# Fitting a minibinder to a Mesorhizobium DUF4279 protein

How do you cover a surface that is both oily and charged? Our target, a DUF4279 domain-containing protein from Mesorhizobium, presents strands on which aromatic rings lie among arginines and acidic side chains, with a short helix nearby. Burying hydrocarbon generally pays, while taking water away from a charge has a cost.

Here is the target: MTRITAFLSVRSETLAPHEISDLLEMDADRDVIKGSERTPPQLRPKYHGWNISCRFDDYVDLDLAIRELALRLGEKVENLFRLRNHDQVSEICVSVAIAPEHEKIPLFFSRETIAFLGKIGASLDIEYFPE

And here is our 78-residue starting binder: MEVYKGTVYLPDGSTLELEVIKDGDKYTYEGSDLRIAEALVKLVREDVKNFGLGAEEVAFFFKMNYDVAKALVKLIKQ

Predicted complex (target, then binder):
Amino acid sequence: MTRITAFLSVRSETLAPHEISDLLEMDADRDVIKGSERTPPQLRPKYHGWNISCRFDDYVDLDLAIRELALRLGEKVENLFRLRNHDQVSEICVSVAIAPEHEKIPLFFSRETIAFLGKIGASLDIEYFPE
Amino acid sequence: MEVYKGTVYLPDGSTLELEVIKDGDKYTYEGSDLRIAEALVKLVREDVKNFGLGAEEVAFFFKMNYDVAKALVKLIKQ
């Protein structure tokens, strides 16, 4: 059984994650704080990050995983649409991570998924984890 | 005894070779640079505690292979 996790990330060099949460009217699942000199240089994050994720225990395809992420956002998609043009937002990214379960997964993205990604100004990143 | 090892890709572009070792019910870890490995494991532990991360999130956010991430989450939760 293939395990998939979908992520939505908003990154900024200057907006702290709580500021991104305020703008989106939605809390993150994981905050990333841009690194300081107190963190070893090798481990310092380069950006503040606001992240949500959707985990799937059963089979889903990539399209459904992204559409479930859109459903989780609901009306907050409109806040994210406005945020896409914010001067301090470095990147909005939708990522789909695929665990190595040796199951064939279709590479199909519906019109709805493509429209969603376009609306929020997101890049799409698909990552297969090696076994 | 089981050993889960792999390369972790760090934010600065450098790498860390990380091993998570299961000996019976006990998990430990070693790394090519123990100071960096200890700091990394501390960051992962804080994120797992604060945000409830599973292995997929750890693998994705911390740039390591899935089997190492899974073992590391078990080490953190032991």

Every structure and every effect on binding here is computed rather than measured. We compare each variant with the parent sequence, meaning the best design so far, and carry edits forward only when they improve on it.

## D12L+E57V

In the D12L+E57V variant, predicted recognition of the target is far poorer. In binder helix 2, E57 makes a salt bridge with target R55 and a hydrogen bond to target S53. Valine rests against target T5 and F7 but can make neither bond, a likely cost. Loop residue 12 also loosens its contact with target Q42.

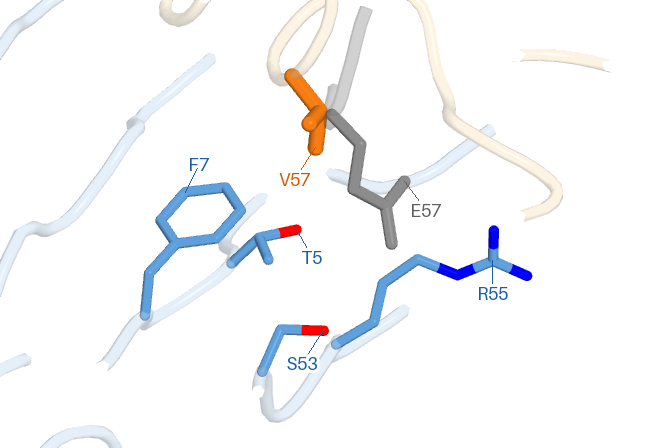
E57V is shown with target T5, F7, S53 and R55, the old side chain in gray, the new in orange and target residues in blue. Dashes in these pictures mark polar contacts in a single prediction; a bond that most other predictions lack is treated as absent in the text.

## F62S

We assess F62S, and the binder is predicted to perform like the parent sequence. F62, in helix 2, only grazes target R30, and serine makes no lasting contact. The ring appears dispensable.

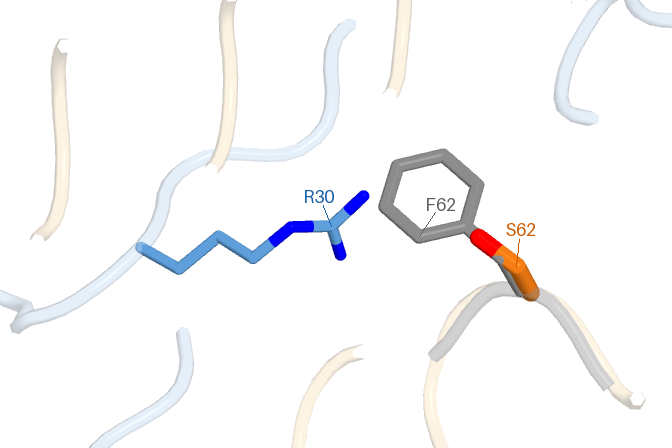
F62S appears with target R30.

## L10P+F62V

With L10P+F62V in place, predicted binding falls. In binder strand 1, proline keeps leucine's contact with target L43 but loses target Q42, and it lacks the backbone NH that strands use for pairing. V62 makes no stable contact. Since removing that ring was tolerated on its own, proline is the likelier cause.

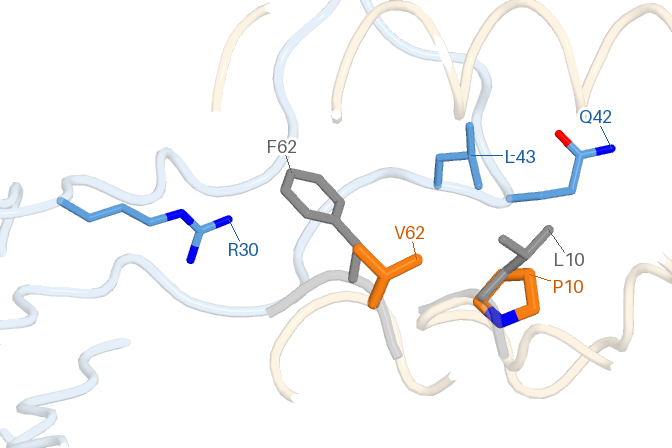
Here are L10P and F62V with target R30, Q42 and L43.

## P11Y+D47W

With P11Y+D47W, the binder is expected to hold the target far less firmly, and it cannot be placed reliably. In the parent sequence, loop residue P11 lies against target L43 and R44, while D47 in helix 1 pairs with target R30. Losing the loop's rigidity or that charge pair could each matter.

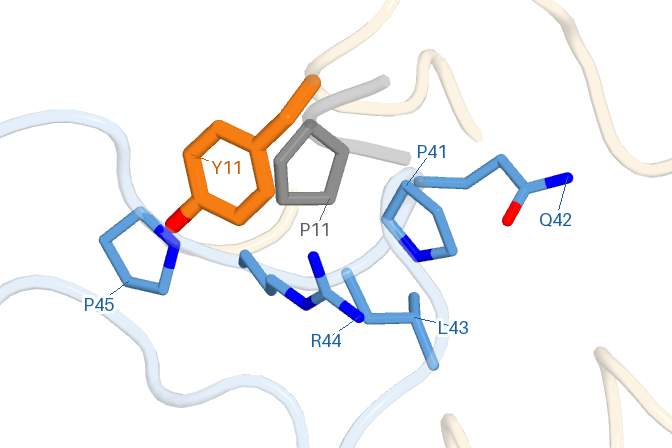
P11Y is drawn with target P41 through P45.

## F51I+F60K

In the F51I+F60K variant, modelled recognition is much poorer, with no dependable bound structure. Binder F51, in helix 1, ordinarily covers target D29 and R30, and F60, in helix 2, meets target F7, S95 and E127. Burying a lysine in place of that second ring is plausibly expensive, though both edits may contribute.

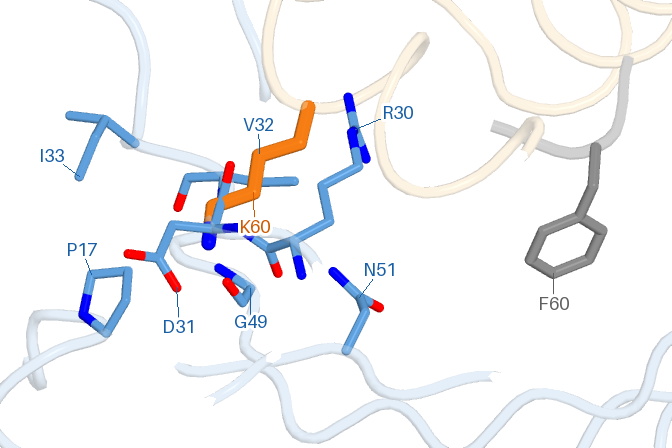
F60K is shown with the variant laid onto the parent sequence's pose, and the target residues drawn include R30, D31 and N51.

## I36L+F62I

We assess I36L+F62I, and computed performance is about that of the parent sequence. In helix 1, leucine keeps isoleucine's contacts with target Q42 and L43 and adds target P40, while I62 loses a faint touch on target R30. Either aliphatic shape seems to suit position 36.

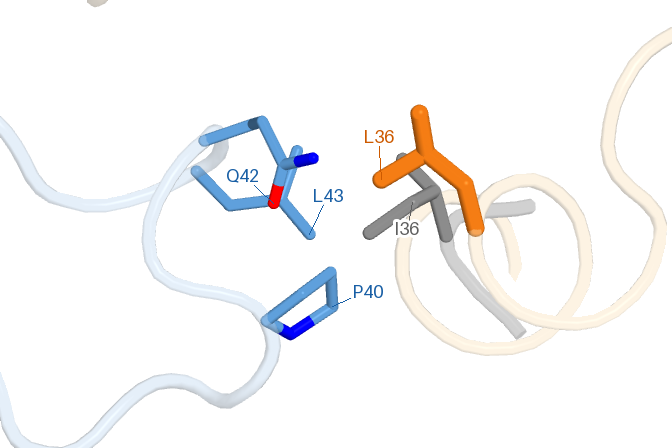
I36L appears with target P40, Q42 and L43.

## S14N+N65I

With S14N+N65I in place, predicted binding falls sharply, and the bound arrangement becomes uncertain. Beforehand, S14 in binder strand 2 merely brushes target Q42, as loop residue N65 does target P130. Such light contacts do not explain the loss.

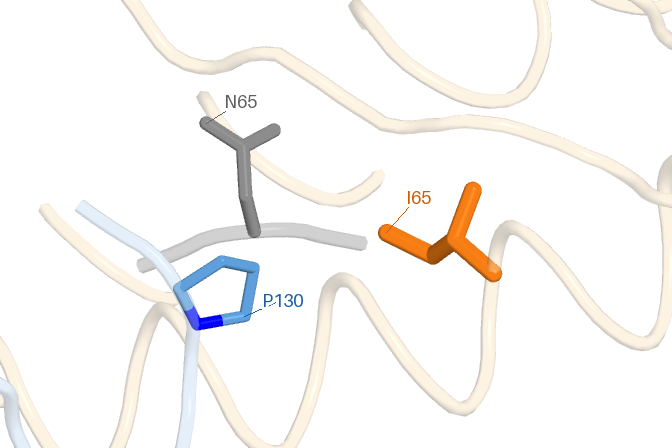
N65I is shown with target P130, the variant laid onto the parent sequence's pose.

## L53R+E57K

With L53R+E57K, the modelled hold on the target is far weaker, and no trustworthy complex emerges. In the parent sequence, loop residue L53 leans on target R30, and E57 pairs with target R55. Both edits would bring positive charge toward arginines, so repulsion is a reasonable inference.

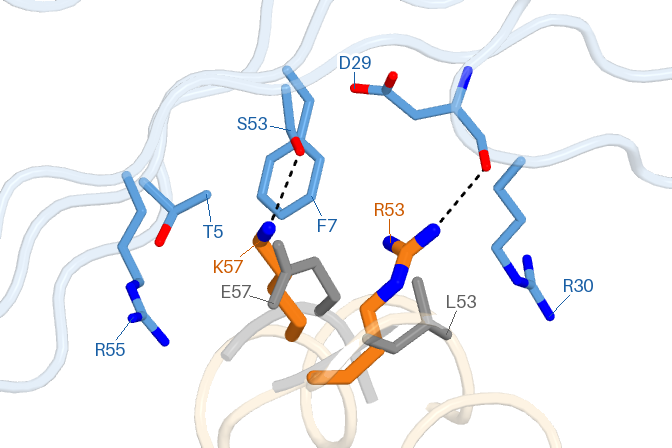
L53R and E57K are drawn with target T5, F7, D29, R30, S53 and R55.

## F61Q+D67R

In the F61Q+D67R variant, predicted recognition is essentially intact. In helix 2, glutamine gives up the ring's contacts with target F7 and N51 but stays against target R30 and hydrogen-bonds to it. In helix 3, arginine turns a like-charge contact with target E131 into a salt bridge. Gains and losses may cancel.

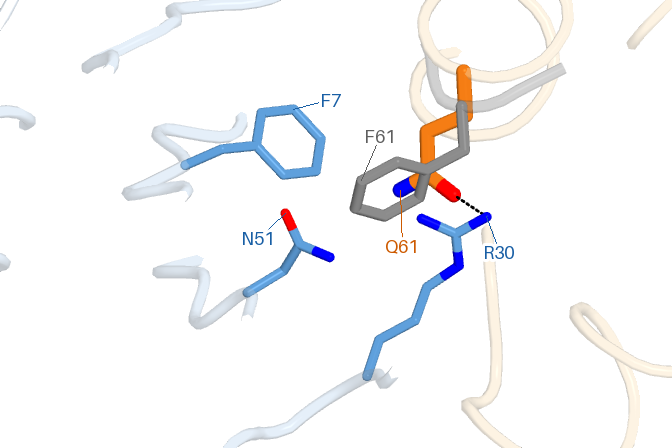
Here is F61Q with target F7, R30 and N51.

## G54D

We assess G54D, and the binder is predicted to outperform the parent sequence. This loop glycine scarcely reaches target R55, whereas aspartate lies against it and forms a salt bridge. The edit stands alone, so it earns the credit, probably through charge pairing. We carry G54D forward.

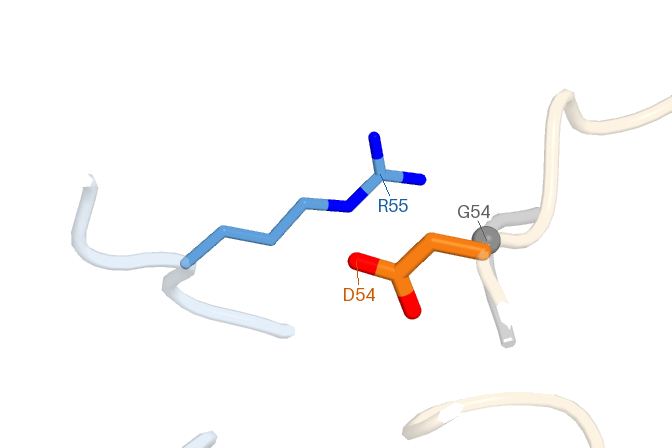
G54D appears with target R55.

## L10H+L53W

With L10H+L53W in place, computed binding falls. Both residues keep their partners: target Q42 and L43 for histidine, and target R30 for tryptophan. Elsewhere, binder L40 loses target L43, and binder D54 loses its salt bridge to target R55. The bulky tryptophan may disturb its loop, though we cannot separate the edits.

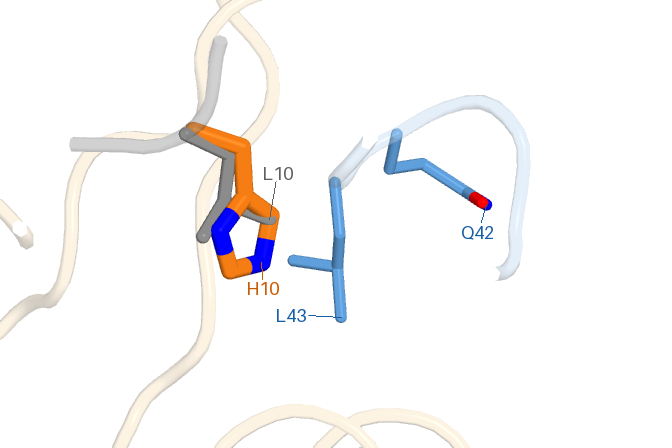
L10H is shown with target Q42 and L43.

## P11W+F61E

With P11W+F61E, the binder is expected to hold the target less firmly. Tryptophan retains proline's contacts with target L43 and R44 and adds a backbone hydrogen bond with target Q42. Glutamate pairs with target R30 but leaves target F7 and N51, and binder L10 slips off target L43. The new polar bonds apparently fail to repay the lost packing.

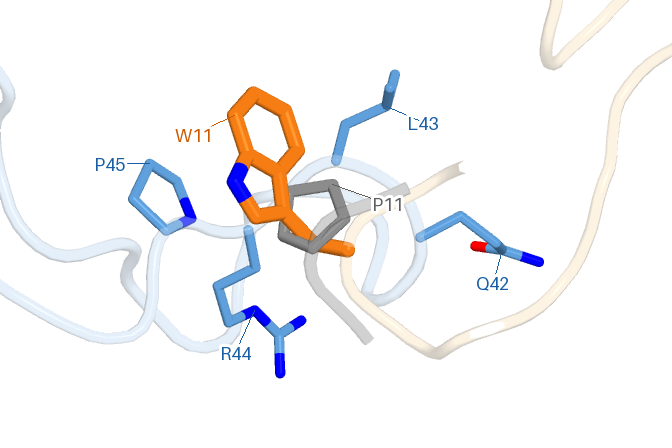
P11W is drawn with target Q42, L43, R44 and P45.

## L10Y+F60K

In the L10Y+F60K variant, predicted recognition is far poorer, and the binder's placement is unresolved. Tyrosine adds bulk where L10 meets the target's short helix, and lysine replaces a ring resting on target F7, S95, E127 and F129. Both variants containing F60K fare badly, which casts suspicion on it without isolating it.

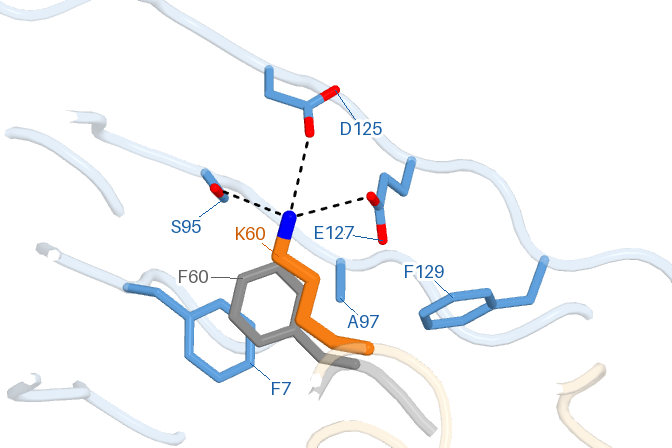
F60K appears with target F7, S95, A97, D125, E127 and F129.

## F61Y+D67S

We assess F61Y+D67S, and predicted binding surpasses that of the parent sequence. Tyrosine preserves the ring's contacts with target F7, R30 and N51, and its hydroxyl may suit those partly polar surroundings. Serine largely withdraws from target E131, perhaps relieving repulsion between two acids. Either could help, and both go forward.

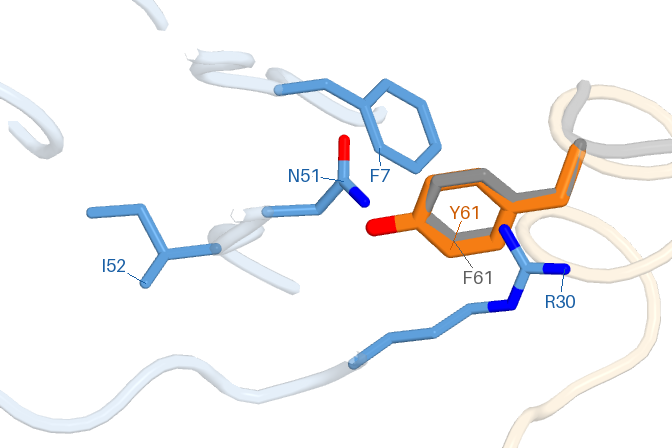
Here is F61Y with target F7, R30, N51 and I52.

## N50R+E56L

With N50R+E56L in place, modelled binding rises. In helix 1, N50 has no regular partner, while arginine reaches target D31 to form a salt bridge. In helix 2, leucine trades glutamate's salt bridge with target R3 for packing against target I4, A97 and A99, keeping target F129. Both seem chemically well matched, and we carry them forward together.

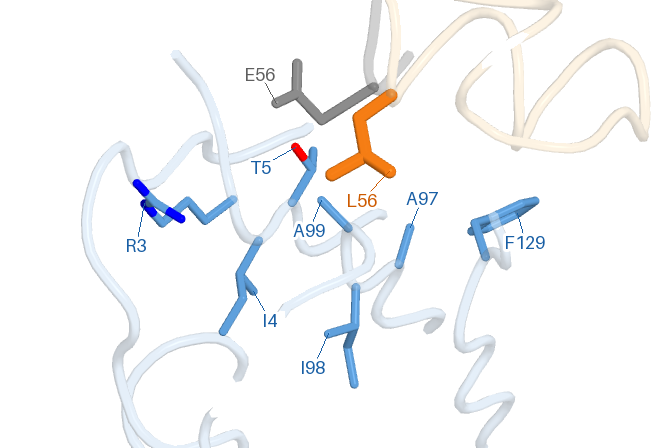
E56L is shown with target residues including R3, I4, A97, A99 and F129.

## D12T+Y66F

With D12T+Y66F, the binder is predicted to hold the target about as firmly. Threonine touches target Q42, as aspartate does. In helix 3, phenylalanine keeps tyrosine's contacts with target A99, P100 and P130 and adds target F129. The hydrogen bond to target P130 runs between backbones, which may be why the hydroxyl is expendable. The parent sequence stays.

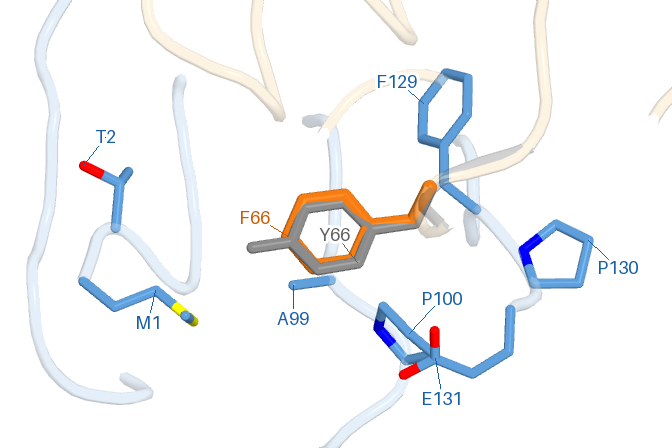
Y66F is drawn with target residues including A99, P100, F129 and P130.

## N50R+G54D+E56L+F61Y+D67S

The best design in the series combines these edits, and its predicted binding is far better than that of the start.

Its sequence is: MEVYKGTVYLPDGSTLELEVIKDGDKYTYEGSDLRIAEALVKLVREDVKRFGLDALEVAFYFKMNYSVAKALVKLIKQ

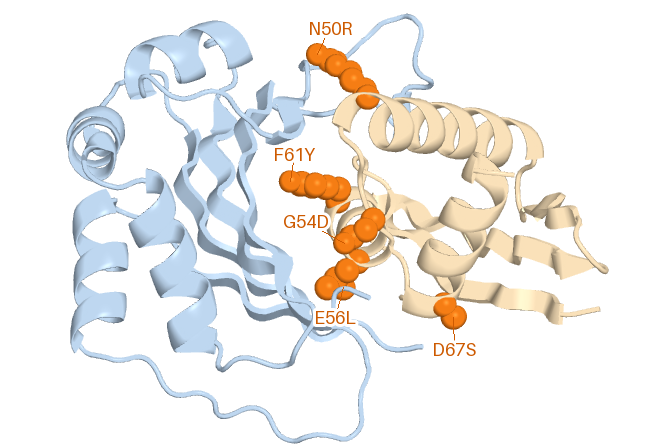
The whole final complex shows the target in pale blue and the binder in pale orange, with side chains that differ from the start as orange spheres.

So what does this target want? The predictions favor a hydrophobic face on binder helix 2, with leucine at 56 and aromatic rings at 60 and 61, covering target F7, A97 and F129. They also favor nonpolar side chains against the target's short helix: binder L10, P11 and either isoleucine or leucine at 36.

Around that packing, they favor complementary charges. Binder D54 and E57 meet target R55, binder D47 meets target R30, and binder R50 meets target D31. Of these, only D54 is tested alone. Binder position 62 tolerates a smaller side chain, 66 accepts either ring tried, and neutral serine suits 67, opposite target E131.

With the caution that paired edits share their outcomes, the predictions argue against positive charge at binder 53, 57 or 60, against proline or bulky rings at 10, and against giving up the acids that face the target's arginines.